Researcher: The target is a Roadblock/LAMTOR2 domain-containing protein from Asanoa: MDTDRAIAAALRALREVPDVIGSVLAGPDGLLISSDVDRVEPDTVAAMAAATVGLGRRFAETVGLGLHRETVIQADGGCLVSYAAGAALLTVVAMPQANLALVHHTSRTVAHRLGVLVEELAAQPPGRAPGGNPPPAPPARDPLPRRNTRPTGSGRPSAARS

The starting minibinder is: MSDDKKIPDPVVEVRLKNPDSDDDKPRYINIYFYFDKPVYKSQVNKIKQELRKIIKESLGLDDDNLTAKEIKELFRDNPDDMEIYVYEEDR

A model of the two together, with the target as the first chain:
């Protein structure tokens, strides 16, 4: 799980930016890969980011605006800033007063890092995967969050015990 | 010291009124889209029309995928409350 821990650490580092309260890494289909948020539903953030980034990409394709870069959703309760992270999407959750220039500076670096890590997950070589400690693969179908069930209850679910 | 935030202008801004907001204190949702190509003055009206068409088509989709569902939730099937701004390069 070296790559999963590196992803979690990269998300954690975003909290050092003033007024950033968390972040979510997801596929462009809206399926959660990893999250570090407390007061928002990470599956909701992932789905909303995929929807708005997908809309922006459709804008770029249809009217010829080149490559879609960022999408910012700003509301009175806070903002979501979405970045491409390779084939994935990084969404940073920030307070409404956040300085978006500072957020962009760190988040672009972290998004680049996350893109490399996501590519490593997808290309996992046999000799590298679980170089440490994973138990024998159970019949669990959740080595990575891809089409995982969306959590619907139990407030803050515990870390999975596999 | 000038540490007020400096946010680059987007290429496209979509502004939605939050329907749960008070009439005398309306709240808004702003969606800013950034692209690597500029829009020039002669393109603005055509692009606004195309963007509105794309959003309305997304609201009318019957498919049940996450992006169509979330677009419908975000816009609440209310395109009359939607304002689209296109930011042009000076030229």
């Amino acid at each position: 799980m070296d790559t999963d821990r590196a992803i979690a650490a990269a998300l954690r580092a975003l909290r050092e930016v003033p007024d950033v309260i968390g972040s979510v890494l997801a596929g462009p289909d809206g399926l959660l890969i990893s999250s570090d948020v407390d007061r928002v539903e990470p599956d909701t953030v992932a789905a909303m980011a995929a929807a708005t980034v997908g809309l922006g990409r459709r804008f770029a394709e249809t009217v010829g605006l080149g490559l879609h870069r960022e999408t910012v959703i700003q509301a009175d309760g806070g903002c979501l800033v979405s970045y491409a992270a390779g084939a994935a999407l990084l969404t940073v959750v920030a307070m409404p007063q956040a300085n978006l220039a500072l957020v962009h500076h760190t988040s672009r670096t972290v998004a680049h890092r996350l893109g490399v890590l996501v590519e490593e997950l997808a290309a996992q070589p046999p000799g590298r995967a679980p170089g440490g400690n994973p138990p024998p693969a159970p019949p669990a179908r959740d080595p990575l969050p891809r089409r995982n069930t969306r959590p619907t209850g139990s407030g803050r679910p515990s870390a999975a015990r596999s | 010291m000038s540490d007020d935030k400096k946010i680059p202008d987007p290429v496209v801004e979509v502004r939605l009124k939050n329907p749960d907001s008070d009439d005398d204190k309306p709240r808004y949702i702003n969606i800013y889209f950034y692209f690597d190509k500029p829009v020039y003055k002669s393109q603005v009206n055509k692009i606004k029309q195309e963007l509105r068409k794309i959003i309305k088509e997304s609201l009318g989709l019957d498919d049940d995928n996450l992006t169509a569902k979330e677009i419908k939730e975000l816009f609440r099937d209310n395109p009359d409350d939607m304002e689209i701004y296109v930011y042009e390069e000076d030229r």

Modeller: All structures and binding outcomes here are computed predictions, not measurements.

Researcher: Binder Asp36 touches target Gly66 and Leu67, hydrogen-bonding to the latter's backbone. Suppose I claim D36N binds better than the starting design. Do you agree?

Modeller: I disagree; predicted binding is about equal, so the start remains the running best. Asn36 keeps those contacts and adds target Arg69. The hydrogen bonds apparently need no negative charge.

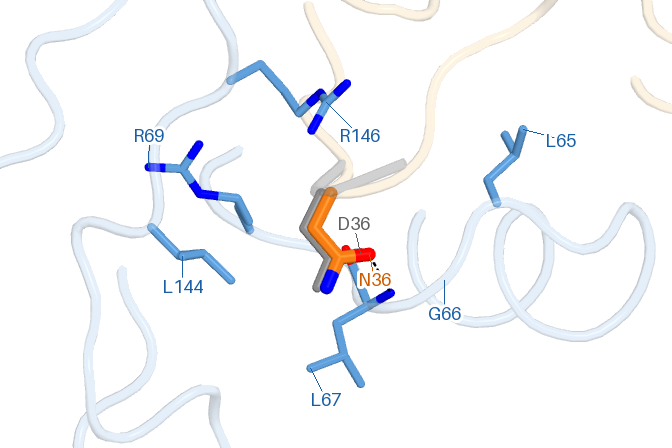
D36N near target Gly66, Leu67 and Arg69, with the old side chain gray, the new one orange and target residues blue. Each close-up shows one of several predicted models, with close polar atoms joined by dashes; some don't hold up in repeat predictions, and the text doesn't count them.

Researcher: Binder Phe35, on strand 2, nestles among target Gly56, Phe59, Ala60, Leu65 and His68. Would F35S be a gain or a loss?

Modeller: A predicted loss, so Phe35 stays. Serine only hydrogen-bonds to the backbone of target Leu65, and the binder shifts. That bond probably cannot replace a ring filling a largely nonpolar site.

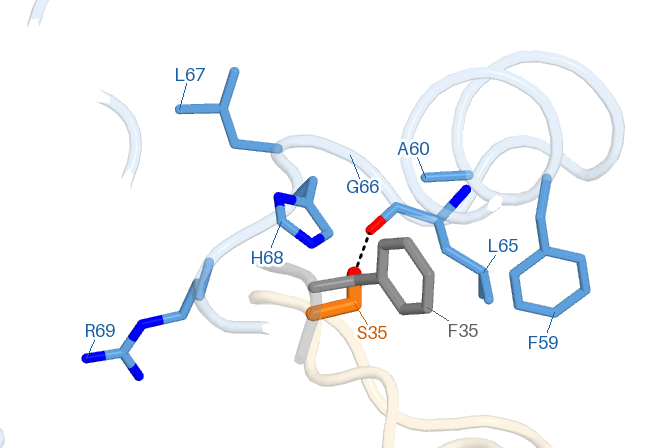
F35S beside target Phe59, Ala60, Leu65 and His68.

Researcher: Binder Ile29, on the same strand, grazes target Ile73, Gln74 and Ala75. What's the likely effect of I29M?

Modeller: No real change is predicted, and the swap is dropped. Methionine settles against target Ile73 and Ala75 in a shifted pose, but closer contact here seems to add little.

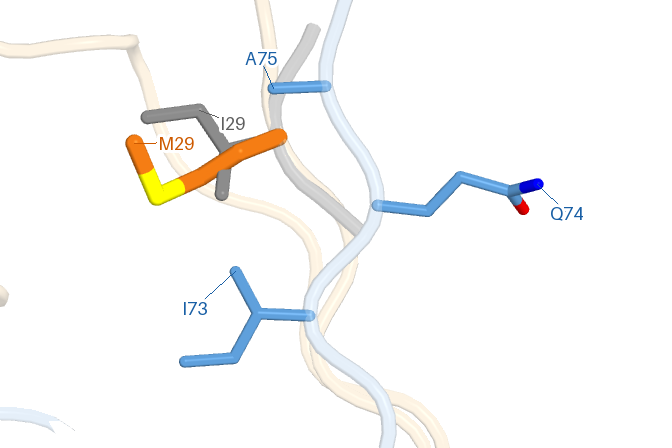
I29M beside target Ile73, Gln74 and Ala75.

Researcher: Binder Ser58, in helix 1, hydrogen-bonds to target Arg58. Is complex formation favoured or disfavoured by S58T?

Modeller: Neither, as modelled, so Ser58 stays. The pose moves, but threonine keeps the bond, presumably because it also carries a hydroxyl.

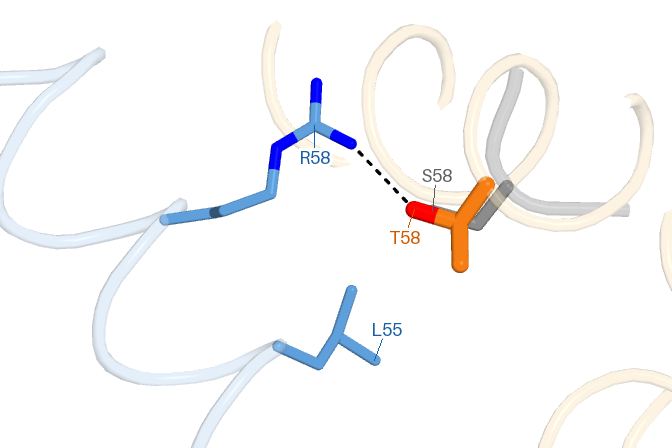
S58T beside target Leu55 and Arg58.

Researcher: Binder Phe33, on strand 2, lies against target Leu55, Gly56, Phe59 and Thr71, while binder Val39 brushes target Leu65 from a loop. What's F33R/V39G likely to do to binding?

Modeller: Diminish it greatly, by prediction, so both swaps are dropped. The complex is too uncertain to read contacts from. Arginine may bring charge into a nonpolar patch and glycine may loosen the loop, but their effects aren't separated.

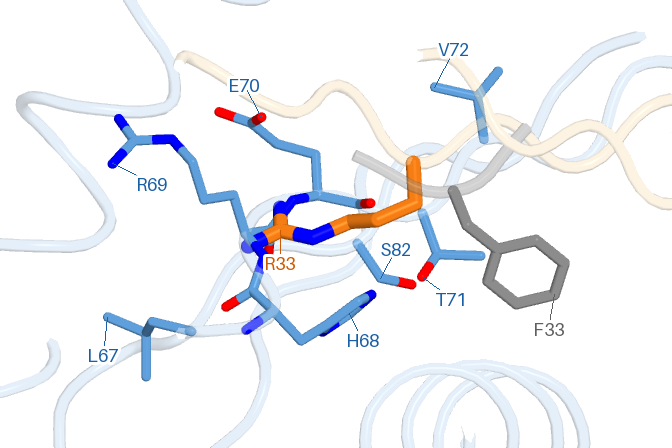
F33R laid onto the earlier design's pose, near target His68, Glu70 and Thr71.

Researcher: At the start of helix 2, binder Leu66 touches target Gly30, and binder Thr67 touches target Ala50 and Ala51. What would you expect L66P/T67A to do to binding strength?

Modeller: I expect it to strengthen binding, and this candidate becomes the running best. In a shifted pose, Pro66 meets target Gly30 and Leu31. Ala67 touches target Ala50 and Asp29, forming a backbone hydrogen bond with the latter, which binder Asn65 also reaches. Proline may steady the helix start while small alanine allows a closer approach, though neither earns the credit alone.

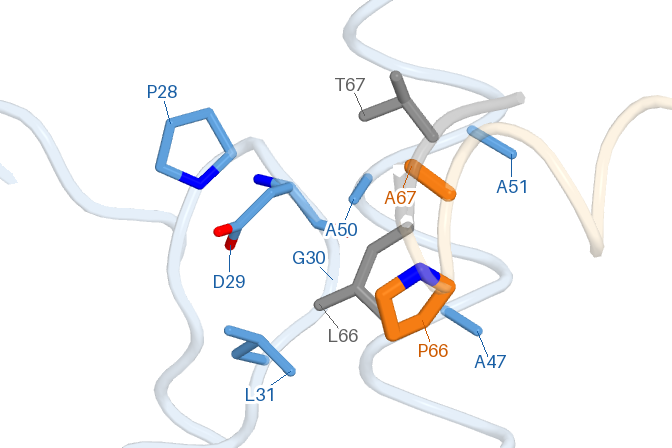
L66P/T67A near target Asp29, Gly30, Leu31 and Ala50.

Researcher: In helix 2, binder Glu70 rests on target Ala47, Met48 and Ala51, while binder Glu73 has no lasting contact. My claim is that E70D/E73D beats the running best. Agree or disagree?

Modeller: Disagree; it is predicted to bind worse and is set aside. Neither aspartate holds onto the target, and binder Asn65 loses target Asp29. Aspartate suits helices less well than glutamate, so the pair may unsettle this segment.

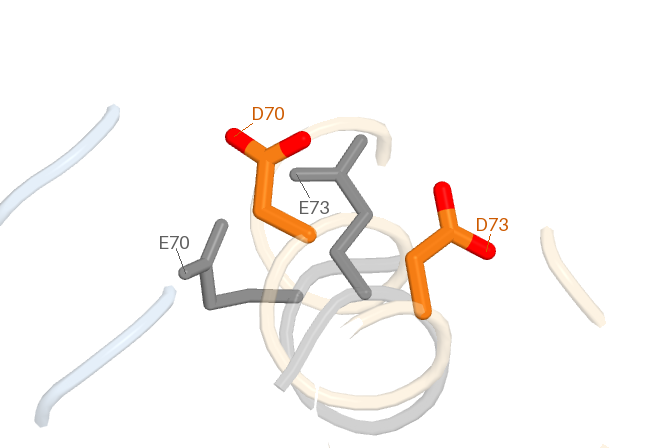
E70D/E73D, with no target residue close enough to draw.

Researcher: Binder Lys17 on strand 1 and Asp80 in a loop make no consistent target contact. Is K17R/D80P a gain or a loss?

Modeller: A computed loss, so neither is kept. The new residues don't engage the target either, yet the binder shifts and its Asn65 and Pro66 leave target Asp29, Gly30 and Leu31. Contacts at the swapped positions don't explain this.

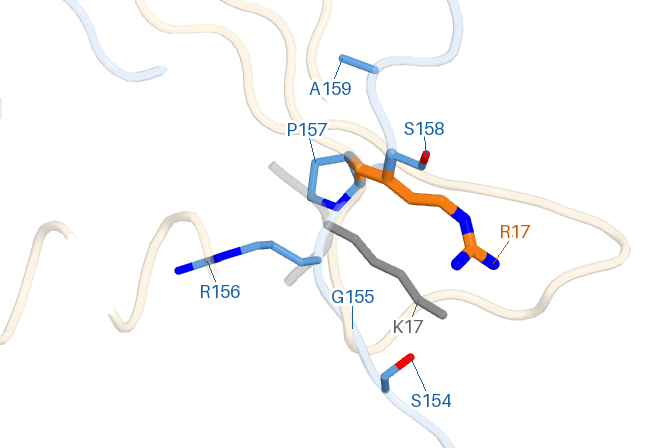
K17R near target Arg156, Pro157 and Ser158.

Researcher: Binder Ile47 in helix 1 touches target Val63, and binder Phe75 in helix 2 touches target Leu55. What effect is I47V/F75Y likely to have?

Modeller: A loss in predicted binding, so the running best stands. Val47 still reaches target Val63, but Tyr75 has no stable contact, and binder Asn65 and Pro66 lose theirs. The added hydroxyl may suit this nonpolar spot poorly, although the smaller valine could contribute.

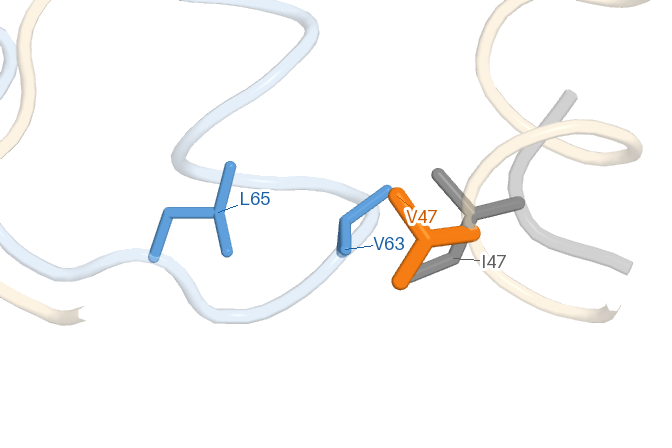
I47V beside target Val63 and Leu65.

Researcher: Binder Asn30 pairs backbones with target Gln74, and binder Ile55 leans on target Leu55 and Phe59. Does N30T/I55L favour or disfavour the complex?

Modeller: It disfavours it in the prediction, and is dropped. Both positions keep their partners, but the pose changes and binder Tyr32 loses target Gln74, while new contacts form with target Arg69. Altered side-chain branching may disturb the fit; neither swap can be singled out.

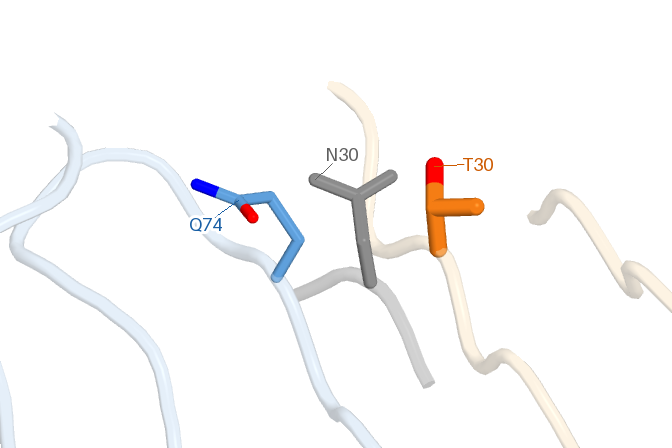
N30T beside target Gln74.

Researcher: Binder Ile7, in a loop, touches target Leu100, and binder Ile31, on strand 2, touches target Thr52 and Ile73. What's I7T/I31W likely to do?

Modeller: Sharply diminish predicted binding, so both isoleucines stay. The new residues keep those contacts and Trp31 adds target Leu55, but binder Tyr32 loses its hydrogen bond to target Gln74, and contacts with target Asp29 and Leu31 are lost too. Bulky tryptophan may wedge the surfaces apart, though Thr7 may share the blame.

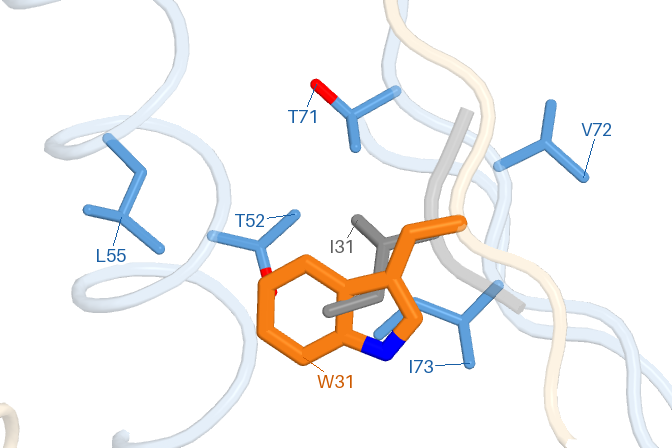
I31W among target Thr52, Leu55 and Ile73.

Researcher: Binder Ile71, in helix 2, sits against target Ala51 and Leu55. Tell me what you expect I71F to do to binding strength, if anything.

Modeller: It is predicted to strengthen binding, making this the running best. Phe71 has the same partners, and its ring probably covers them more fully. Elsewhere, binder Val12 reaches target Phe59 and binder Glu89 forms a salt bridge with target Arg69, although binder Ile7 leaves target Leu100.

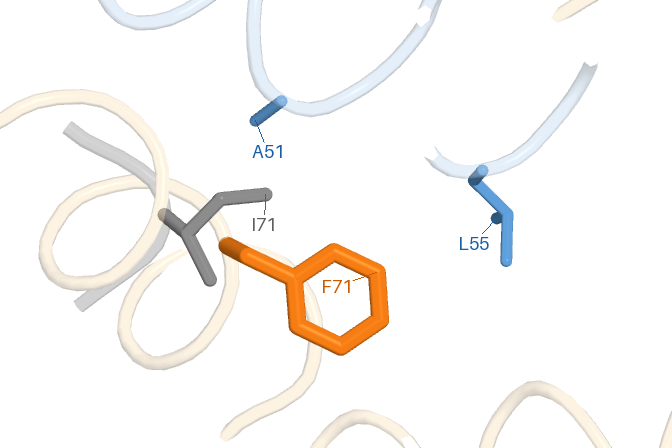
I71F beside target Ala51 and Leu55.

Researcher: Binder Phe33 still contacts target Leu55, Gly56, Phe59 and Thr71. I claim F33M binds better than the running best. Do you agree?

Modeller: I disagree; it is modelled as about equal, so Phe33 stays. Methionine keeps target Leu55 and Gly56, while binder Ile47 picks up target Phe59. A flexible nonpolar side chain seems to suffice here.

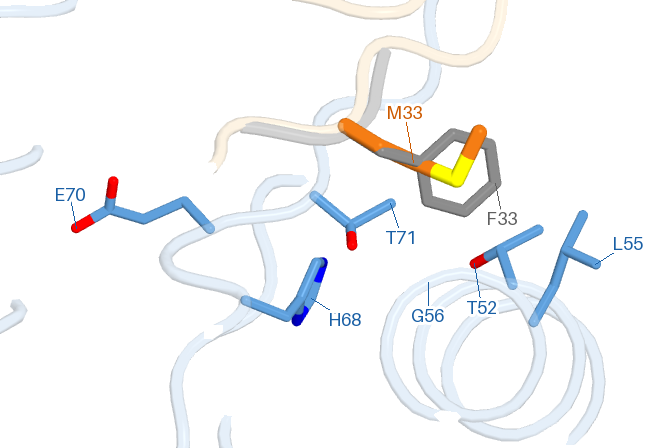
F33M near target Leu55, Gly56 and Thr71.

Researcher: Binder Asn65, in the loop before helix 2, touches target Asp29. Would N65H be a gain or a loss?

Modeller: A predicted loss, so Asn65 is retained. Histidine only skims target Asp29, and binder Pro66 loses target Gly30. The larger ring may fit poorly against this target loop.

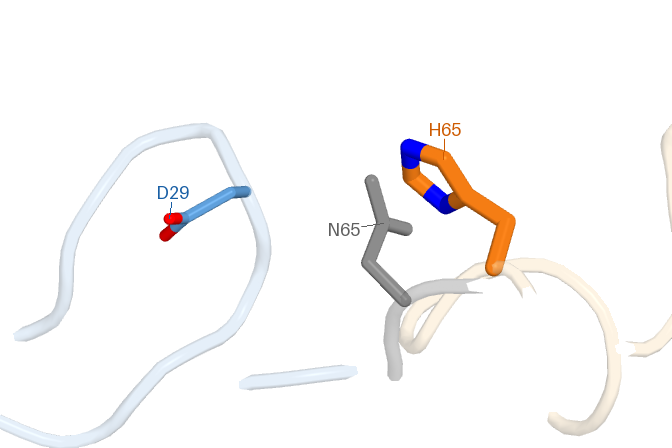
N65H beside target Asp29.

Researcher: Binder Asn30 bonds to the backbone of target Gln74, and binder Phe33 occupies the patch around target Leu55 and Phe59. What's the likely effect of N30S/F33M?

Modeller: No real change in computed binding, and neither swap is adopted. Ser30 keeps the backbone bond, which needs no particular side chain. In a shifted pose, Met33 merely grazes target Gly56 and Glu70; new contacts from binder Ile47, Glu50 and Leu51 may compensate.

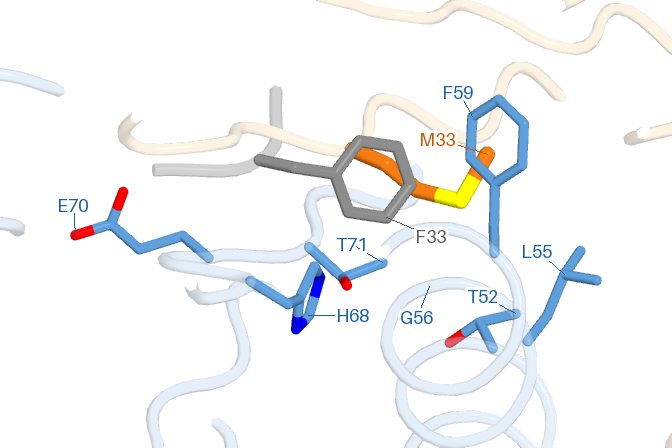
F33M near target Gly56, Phe59 and Glu70.

Researcher: Binder Glu50, in helix 1, just reaches target Val63. Is complex formation favoured or disfavoured by E50K?

Modeller: Neither, by prediction, so Glu50 stays. Lysine lies more fully against target Val63, but the sign of the charge appears to matter little here.

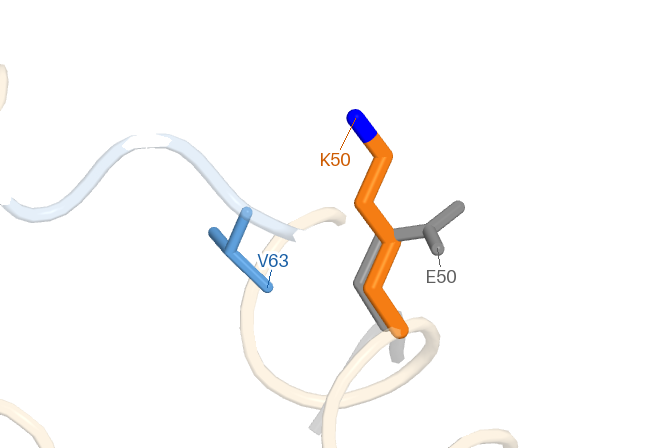
E50K beside target Val63.

Researcher: Binder Ile54, in the same helix, meets target Arg58, Phe59 and Thr62. What's I54L likely to do to binding?

Modeller: Likely nothing, as modelled, and the running best is unchanged. Leucine trades target Thr62 for target Leu55, suggesting that a similarly sized nonpolar side chain covers this helix about as well.

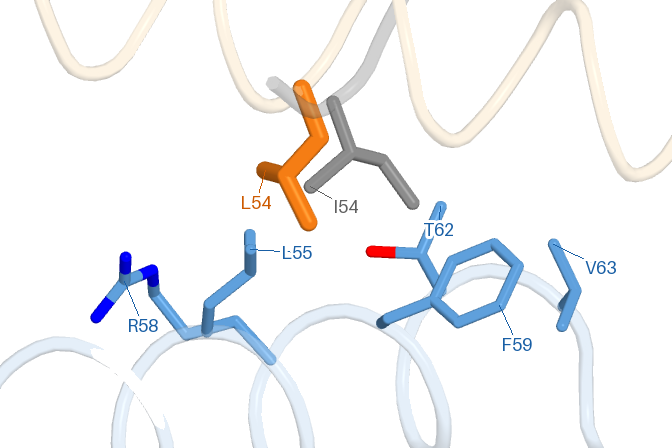
I54L among target Leu55, Arg58, Phe59 and Thr62.

Researcher: Binder Glu70 touches target Ala47, Met48 and Ala51 and forms a salt bridge with target Arg146. Binder Phe33 touches target Leu55, Gly56, Phe59 and Thr71. What would you expect F33M/E70A to do to binding strength?

Modeller: Probably nothing; the prediction is about level, so this candidate isn't kept. Ala70 retains only target Ala47, and Met33 keeps target Leu55 and Gly56. Since F33M alone also changes little, the salt bridge looks dispensable, perhaps provided the replacement suits a helix, as alanine does.

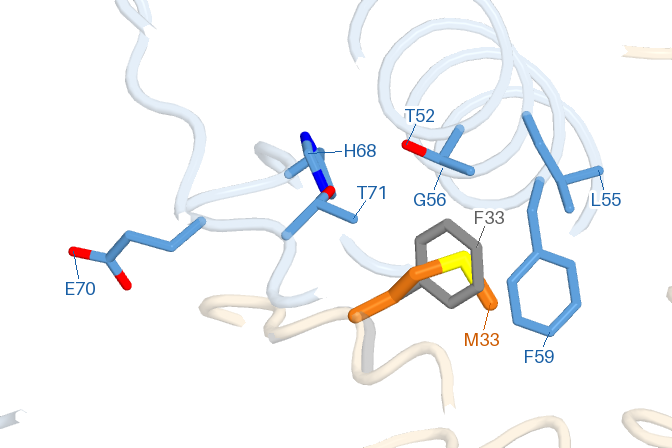
F33M near target Leu55, Gly56, Phe59 and Thr71.

Researcher: Which design is best overall?

Modeller: The one carrying L66P/T67A/I71F, predicted to bind far better than the start, with a confidently modelled interface: MSDDKKIPDPVVEVRLKNPDSDDDKPRYINIYFYFDKPVYKSQVNKIKQELRKIIKESLGLDDDNPAAKEFKELFRDNPDDMEIYVYEEDR

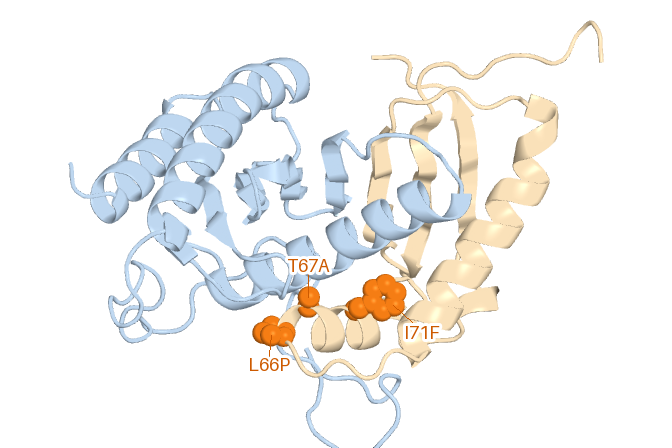
The whole final complex, with the target pale blue, the binder pale orange and side chains that differ from the start as orange spheres.

Researcher: What does this target want from a binder?

Modeller: The predictions favour backbone pairing, with binder residues 30 to 37 running along target Leu65 to Gln74, backed by nonpolar cover for the target helix around Leu55 and Phe59. On the binder, that means a large hydrophobic residue such as phenylalanine at 35, phenylalanine or methionine at 33, isoleucine or leucine at 54, and phenylalanine over isoleucine at 71. They also favour binder Pro66 and Ala67 together, beside Asn65, against the target loop from Asp29 to Leu31.

On the binder, they argue against serine at 35 and histidine at 65. Arginine at 33, tryptophan at 31, tyrosine at 75 and aspartates in helix 2 are also suspect, though seen only in paired swaps. Charge at binder positions 36 and 50 seems to matter little. Many candidates predicted to bind worse loosen their hold on the target's Asp29 loop, even through distant swaps, so the predictions favour keeping that loop closely engaged.